# Fitting a nanobody to an acidic helix and a strand edge

A surface rich in carboxylates poses a chemical problem: its charges are comfortable in water, and a binder must make up for any water it displaces. This site on a DUF1902 domain-containing protein from Myxococcus is such a surface, with a glutamate-rich helix beside an exposed strand.

Target sequence: MSTPNRSSLVHLSLQRALLGAIPSRLRAVTVRFDDTKVHFEAFFDGAIRDEDRETMSEVETELIADFPDDHEISHELIRLDPPALIPKDRAWVYYRQES

Starting nanobody: EVQLLESGGGEVQPGGSLRLSCAASGFTFSDYSMSWYRQAPGKQREWVSYIRRSGRTRYAESVKGRFTISRDNAKNTLYLQMSSLRAEDTAVYYCAKVSTEPVSPDRYITKRVWGQGTLVTVKP

Predicted starting complex, target first:
Amino acid sequence: MSTPNRSSLVHLSLQRALLGAIPSRLRAVTVRFDDTKVHFEAFFDGAIRDEDRETMSEVETELIADFPDDHEISHELIRLDPPALIPKDRAWVYYRQES
Amino acid sequence: EVQLLESGGGEVQPGGSLRLSCAASGFTFSDYSMSWYRQAPGKQREWVSYIRRSGRTRYAESVKGRFTISRDNAKNTLYLQMSSLRAEDTAVYYCAKVSTEPVSPDRYITKRVWGQGTLVTVKP
Repeated sequence: MSTPNRSSLVHLSLQRALLGAIPSRLRAVTVRFDDTKVHFEAFFDGAIRDEDRETMSEVETELIADFPDDHEISHELIRLDPPALIPKDRAWVYYRQES
Repeated sequence: EVQLLESGGGEVQPGGSLRLSCAASGFTFSDYSMSWYRQAPGKQREWVSYIRRSGRTRYAESVKGRFTISRDNAKNTLYLQMSSLRAEDTAVYYCAKVSTEPVSPDRYITKRVWGQGTLVTVKP
């Protein structure tokens, strides 16, 4: 079923994929998309561990299920320690409470 | 070389059942999520179900409650048990190996490897 509100589909799909996949060191998840591509960025506090790579790869594979097979789904892991600011020129899907 | 071979398709009456199998080789089967897709004539290929290496499953809304995905890691085989079949389930069903592959340090992209498909026909 085609949706005219693609932004809502992308956001809800990624939020669903993140359920149970958010470790305390994950600061934020942002997303960019077009008609055939979805790319998310996961920002981490501290060194990125092998378990983080595995978890975010599982998030990507869950995200795949909500899009046709002509879509390119990708992600990037980024270390960005506080007090560095999460880039504001992206759509935020998840943001950790920071004090 | 990754190979996926589907079997178990055929003709069935509405309300009937079929069990599809996918024999996998050329990779460590237990390390990967596996999926079923289907393609009806004249339509885009659509996702049906996946099973993670952990055993966690998910289903497209159109098949939830009627289809069951499972895997036997000892036999390198993926299954799809289909029940309460409807005419709209008529399609070629594809097994797929789904992975994320690095394209640079800490950047990943989805890759799918497809089987050849098995035809399921549900009589009107």

Residues are numbered sequentially along each chain, without an antibody numbering scheme. Of the nanobody's three binding loops, CDR2 initially meets target Glu54, Glu58 and Glu62 with arginines, while CDR3 pairs its backbone with the target strand from Ile73 to Leu77. Every structure and outcome here is a computational prediction, unconfirmed by experiment.

## Round 1

Problem: What happens when the binder's CDR3 changes aspartate 106 to leucine?

Solution: The design ranks level with the starting nanobody, which stays in place. Leu106 gives up the salt bridge to target Arg53 but keeps its contact and backbone hydrogen bond with target Leu77, suggesting that the charge is dispensable.

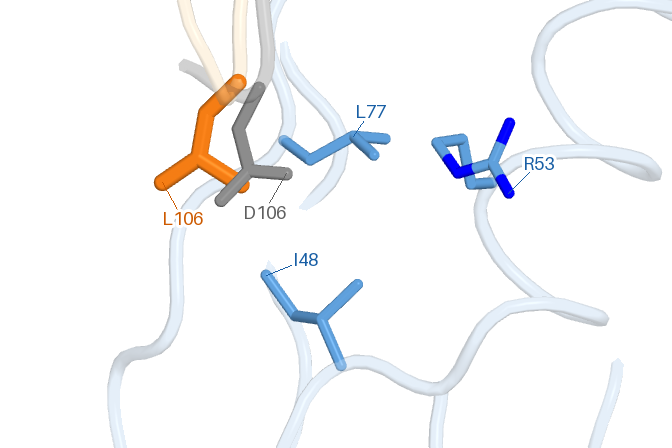
Aspartate 106 to leucine, with the old side chain gray, the new one orange, and target Ile48, Arg53 and Leu77 blue. In every panel, a dashed line is a polar contact in that particular model; the text follows the consensus of the predictions, so the two can differ.

## Round 2

Problem: How does the binder fare with arginine 58 to tyrosine in CDR2 and tyrosine 108 to tryptophan in CDR3?

Solution: It ranks far lower, and both changes are dropped. The nanobody adopts a different pose, with position 58 leaving target Arg16 and Asp66 for Glu58, and position 108 moving its backbone pairing from target His75 to Leu77. The new rings may not fit the original arrangement, though neither can be blamed alone.

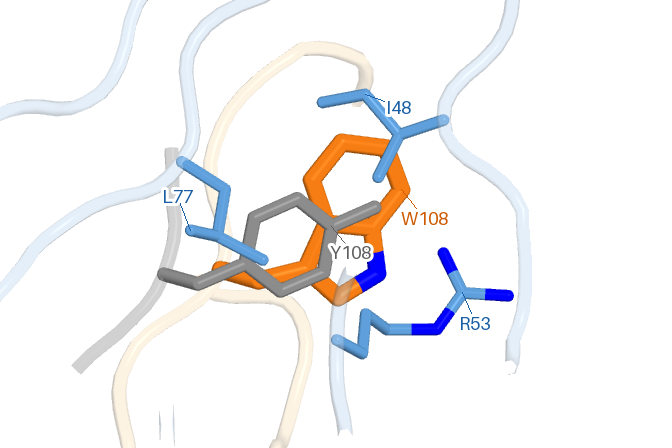
Tyrosine 108 to tryptophan near target Ile48, Arg53 and Leu77, with the old binder overlaid on the new pose.

## Round 3

Problem: What does serine 33 to alanine, which removes a hydroxyl from CDR1, do?

Solution: The change is computed to be strongly favorable and gives the best design so far. Ser33 only grazes target Thr61, and Ala33 has no stable contact, so the effect appears indirect. Binder Trp47, Tyr50 and Val98 now lie against target Ile64, while binder Thr100 and Thr110 lose some contacts. Removing the hydroxyl may let the nonpolar neighbors settle around that isoleucine.

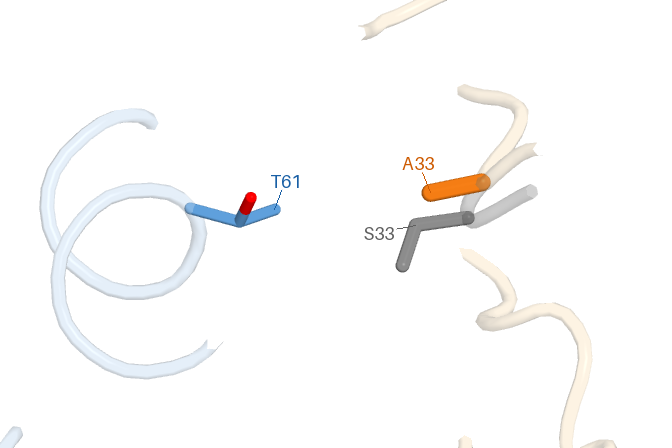
Serine 33 to alanine beside target Thr61.

## Round 4

Problem: With Ala33 in place, what follows from threonine 100 to serine and threonine 110 to leucine, both in CDR3?

Solution: The pair ranks higher and is carried forward. Ser100 hydrogen bonds to target Ser57 and Glu60, whereas Thr100 bonds to Thr61. Leu110 sacrifices a side-chain hydrogen bond to target Glu60, keeps the backbone bonds, and nestles against Glu60, Ile64 and Ile73. Either the added nonpolar contact or the redirected hydroxyl could account for the gain.

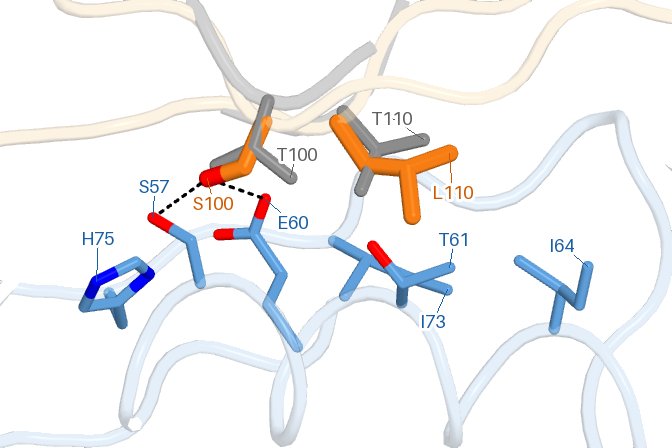
Threonine 110 to leucine and threonine 100 to serine, among target Ser57, Glu60, Thr61, Ile64 and Ile73.

## Round 5

Problem: Does an extra carbon in CDR3, from valine 98 to leucine, matter?

Solution: The ranking hardly moves, so Val98 stays. Both side chains touch target Thr61 and Ile64, and the longer one finds no new partner.

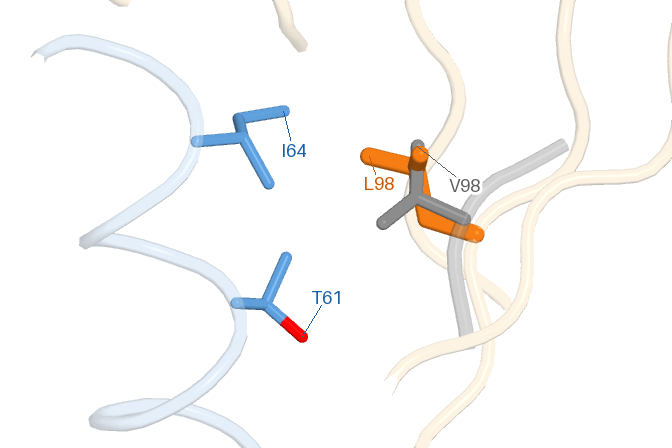
Valine 98 to leucine beside target Thr61 and Ile64.

## Round 6

Problem: What comes of arginine 58 to leucine in CDR2 together with leucine 110 to lysine in CDR3?

Solution: This combination is computed to be strongly unfavorable and is discarded. Leu58 loses the arginine's contacts, including its salt bridge to target Asp66. Lys110 gains a salt bridge to target Glu60 but lies against Ile64 and Ile73, where shedding water from a charged side chain may cost more than the pairing repays. Either change could be responsible.

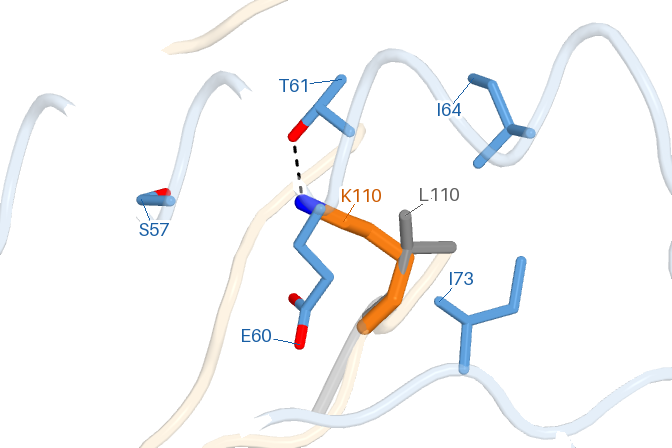
Leucine 110 to lysine among target Ser57, Glu60, Thr61, Ile64 and Ile73.

## Round 7

Problem: How do valine 98 to threonine and leucine 110 to histidine, both in CDR3, affect the design?

Solution: It falls far lower in rank, and neither is kept. Thr98 loses valine's contacts with target Thr61 and Ile64. His110 keeps leucine's partners, but binder Trp47 and Tyr50 let go of target Ile64. Together, the more polar residues seem to loosen the cluster around it.

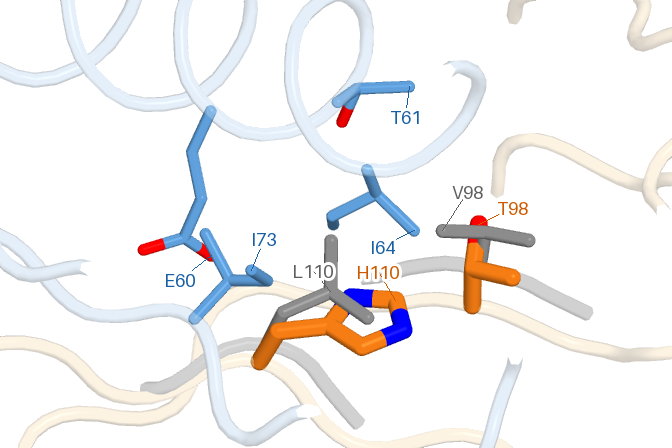
Leucine 110 to histidine and valine 98 to threonine, with target Glu60, Thr61, Ile64 and Ile73.

## Round 8

Problem: What is the effect of a single CDR3 change, leucine 110 to asparagine?

Solution: The result ranks far lower, so Leu110 remains. Asn110 still reaches target Ile64 and Ile73 but loses the backbone hydrogen bond to Glu60, and binder Trp47 and Tyr50 again part from target Ile64. Because asparagine is close to leucine in size, its polar amide is the likely mismatch with these isoleucines.

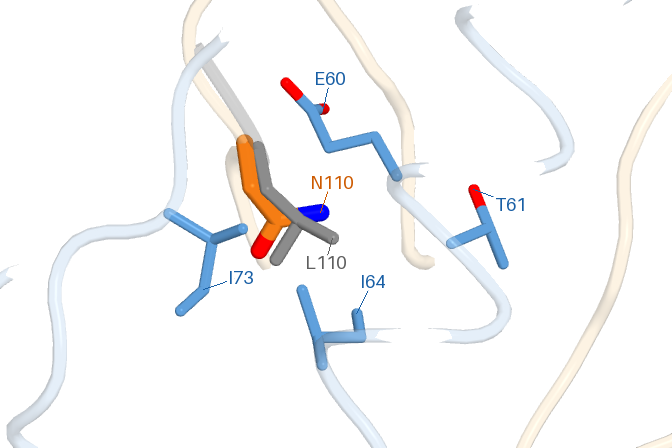
Leucine 110 to asparagine among target Glu60, Thr61, Ile64 and Ile73.

## Round 9

Problem: What if CDR3 takes arginine 107 to leucine and leucine 110 to isoleucine?

Solution: The pair is computed to be roughly neutral and is not adopted. Leu107 still touches target Glu76, without the salt bridge. Ile110 loses the backbone bond to target Glu60 but rests against Glu60, Thr61, Ile64 and Ile73. That bond is also lost with asparagine, so aliphatic character may matter more here.

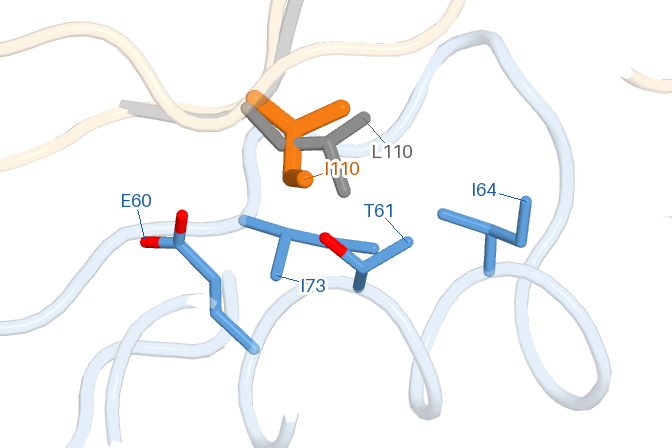
Leucine 110 to isoleucine among target Glu60, Thr61, Ile64 and Ile73.

## Round 10

Problem: Where do serine 100 to threonine and leucine 110 to tryptophan, both in CDR3, leave the design?

Solution: They rank it far lower and are set aside. The pose shifts: position 110 pairs with target His75 instead of Ile73, and position 100 leaves target Ser57 and Glu60 for Arg53 and His75. Binder Arg45 also loses its salt bridge to target Asp69. Since Thr100 fits the original pose in earlier designs, tryptophan's bulk is the likelier cause, though it is not tested alone.

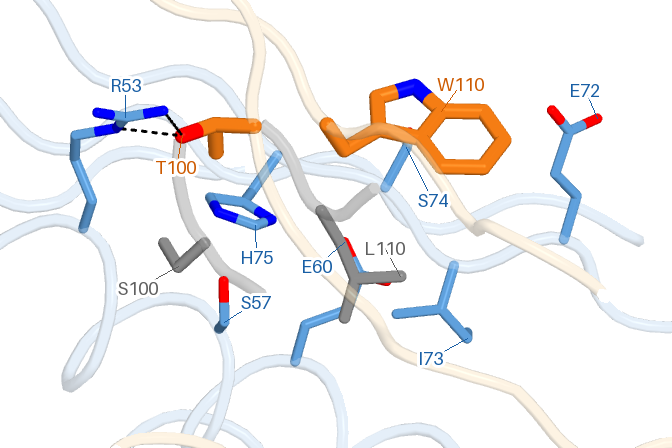
Leucine 110 to tryptophan and serine 100 to threonine near target Arg53, Ser57, Ile73 and His75, with the old binder overlaid on the new pose.

## Round 11

Problem: How does arginine 53 to lysine, in the binder's CDR2, compare?

Solution: It ranks about the same, and the arginine stays. Lys53 forms a salt bridge with target Glu54, whereas the arginine merely brushes target Glu58. Competition from water may leave this ion pair worth little.

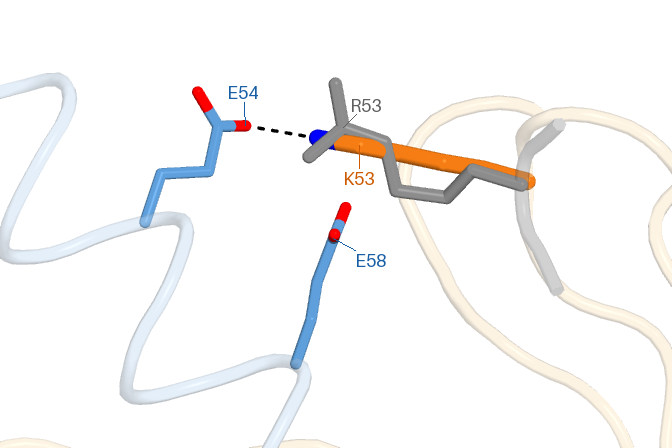
Binder arginine 53 to lysine beside target Glu54 and Glu58.

## Round 12

Problem: What do aspartate 106 to phenylalanine and isoleucine 109 to leucine do in CDR3?

Solution: Their computed effect is neutral, leaving the best design so far unchanged. Phe106 trades the salt bridge with target Arg53 for contact with Ile48 and Arg53, and still pairs with the Leu77 backbone. Leu109 keeps target Glu72 but loses Ser74. The gains and losses may cancel, or may all be small.

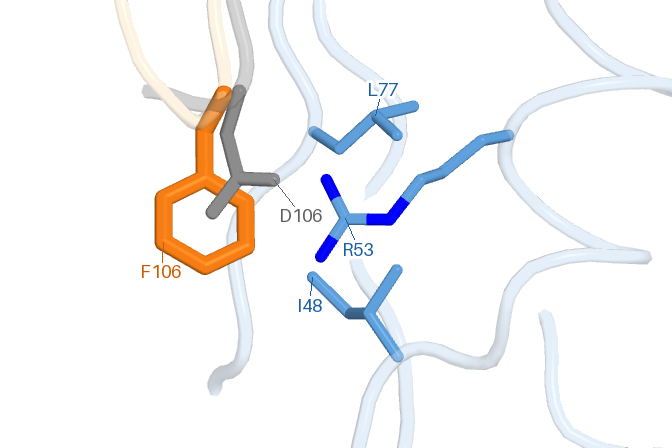
Aspartate 106 to phenylalanine beside target Ile48, Arg53 and Leu77.

## Round 13

Problem: What results from arginine 52 to leucine and arginine 58 to methionine in CDR2?

Solution: The design ranks higher and becomes the best design so far. Leu52 gives up a salt bridge to target Glu62 and lies along Glu58, Thr61 and Glu62. Met58 loses the salt bridge to target Asp66 but still touches Arg16, now without a positive charge of its own. Relief of that repulsion, or leucine's fit against the helix, could explain the shared gain.

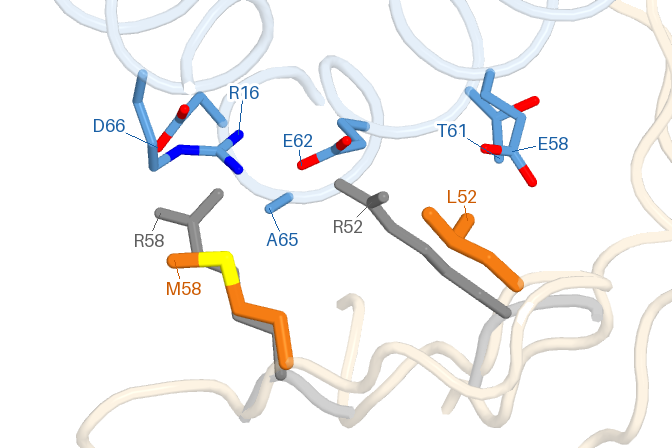
Arginine 52 to leucine and arginine 58 to methionine, with target Arg16, Glu58, Thr61, Glu62 and Asp66.

## Round 14

Problem: How does this design respond to leucine 110 to proline in CDR3?

Solution: The change is computed to be unfavorable, and leucine is retained. Pro110 loses target Glu60, Ile64 and Ile73 and touches His75 in a shifted pose. Proline has no backbone amide hydrogen to donate, which plausibly explains why pairing with target Ile73 disappears.

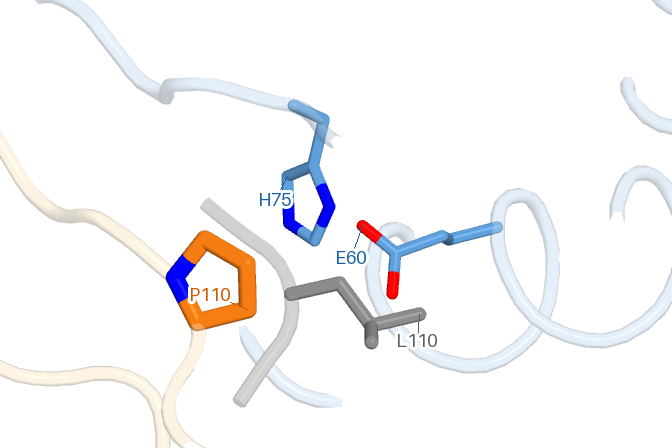
Leucine 110 to proline near target Glu60 and His75, with the old binder overlaid on the new pose.

## Round 15

Problem: What about serine 54 to glycine in CDR2 with tyrosine 108 to phenylalanine in CDR3?

Solution: The rank is essentially unchanged, and neither is carried forward. Position 54 loses only a glancing contact with target Glu58. Phe108 preserves the backbone bond to target His75 and the contacts with His75 and Leu77, so tyrosine's hydroxyl appears unnecessary.

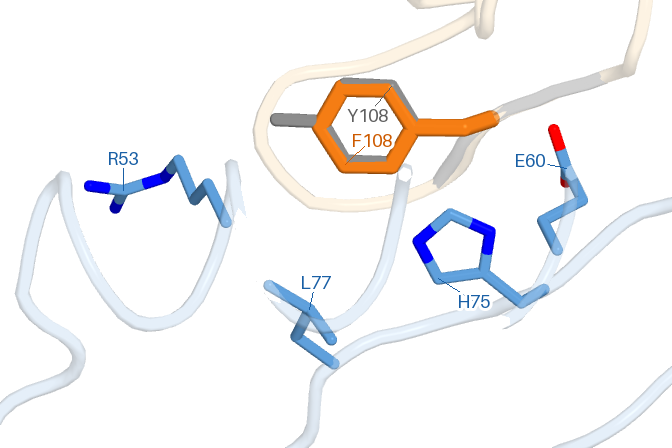
Tyrosine 108 to phenylalanine among target Arg53, Glu60, His75 and Leu77.

## Round 16

Problem: How do arginine 53 to threonine and serine 54 to aspartate play out in the binder's CDR2?

Solution: They rank alongside the best design so far, which stands. The salt bridge to target Glu54 goes, and Asp54 sits near the like charge of target Glu58. A new salt bridge from binder Arg56 to that same Glu58 may compensate.

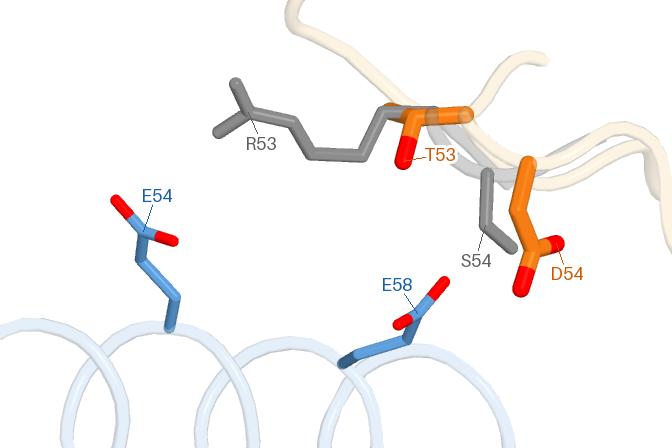
Binder arginine 53 to threonine and serine 54 to aspartate, beside target Glu54 and Glu58.

## What this target wants

The best design overall comes from round 13 and ranks far higher than the start, with a confidently predicted interface. It carries serine 33 to alanine, arginine 52 to leucine, arginine 58 to methionine, threonine 100 to serine and threonine 110 to leucine.

Final sequence: EVQLLESGGGEVQPGGSLRLSCAASGFTFSDYAMSWYRQAPGKQREWVSYILRSGRTMYAESVKGRFTISRDNAKNTLYLQMSSLRAEDTAVYYCAKVSSEPVSPDRYILKRVWGQGTLVTVKP

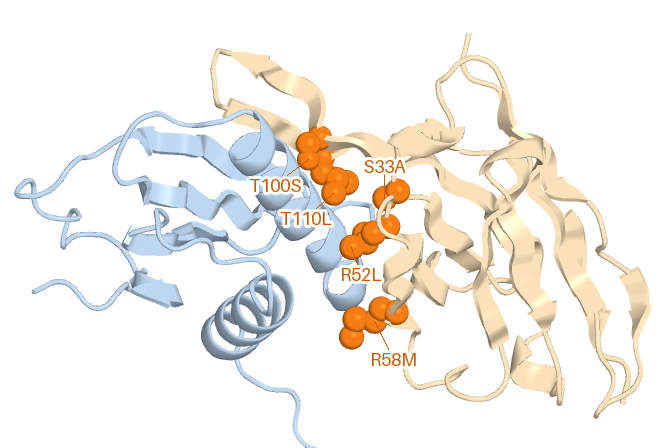
The final complex, with the target pale blue, the binder pale orange and side chains that differ from the start as orange spheres.

Despite the site's acidity, the predictions favor nonpolar cover around target Thr61, Ile64 and Ile73, supplied by binder Trp47, Tyr50, Val98 and a leucine or isoleucine at 110. Alanine at binder position 33 is the only change shown to help on its own. Ser100, whose hydroxyl reaches target Ser57 and Glu60, is favored together with Leu110, and uncharged Leu52 and Met58 are favored as a pair.

The predictions also favor keeping binder positions 106, 108 and 110 paired through their backbones with target Leu77, His75 and Ile73. Tyrosine or phenylalanine suits 108, while binder positions 53, 54, 106 and 107 tolerate varied chemistry. The changes to avoid are asparagine or proline at 110 and, on the less direct evidence of paired changes, lysine, histidine or tryptophan there, threonine at 98, and tyrosine at 58 combined with tryptophan at 108.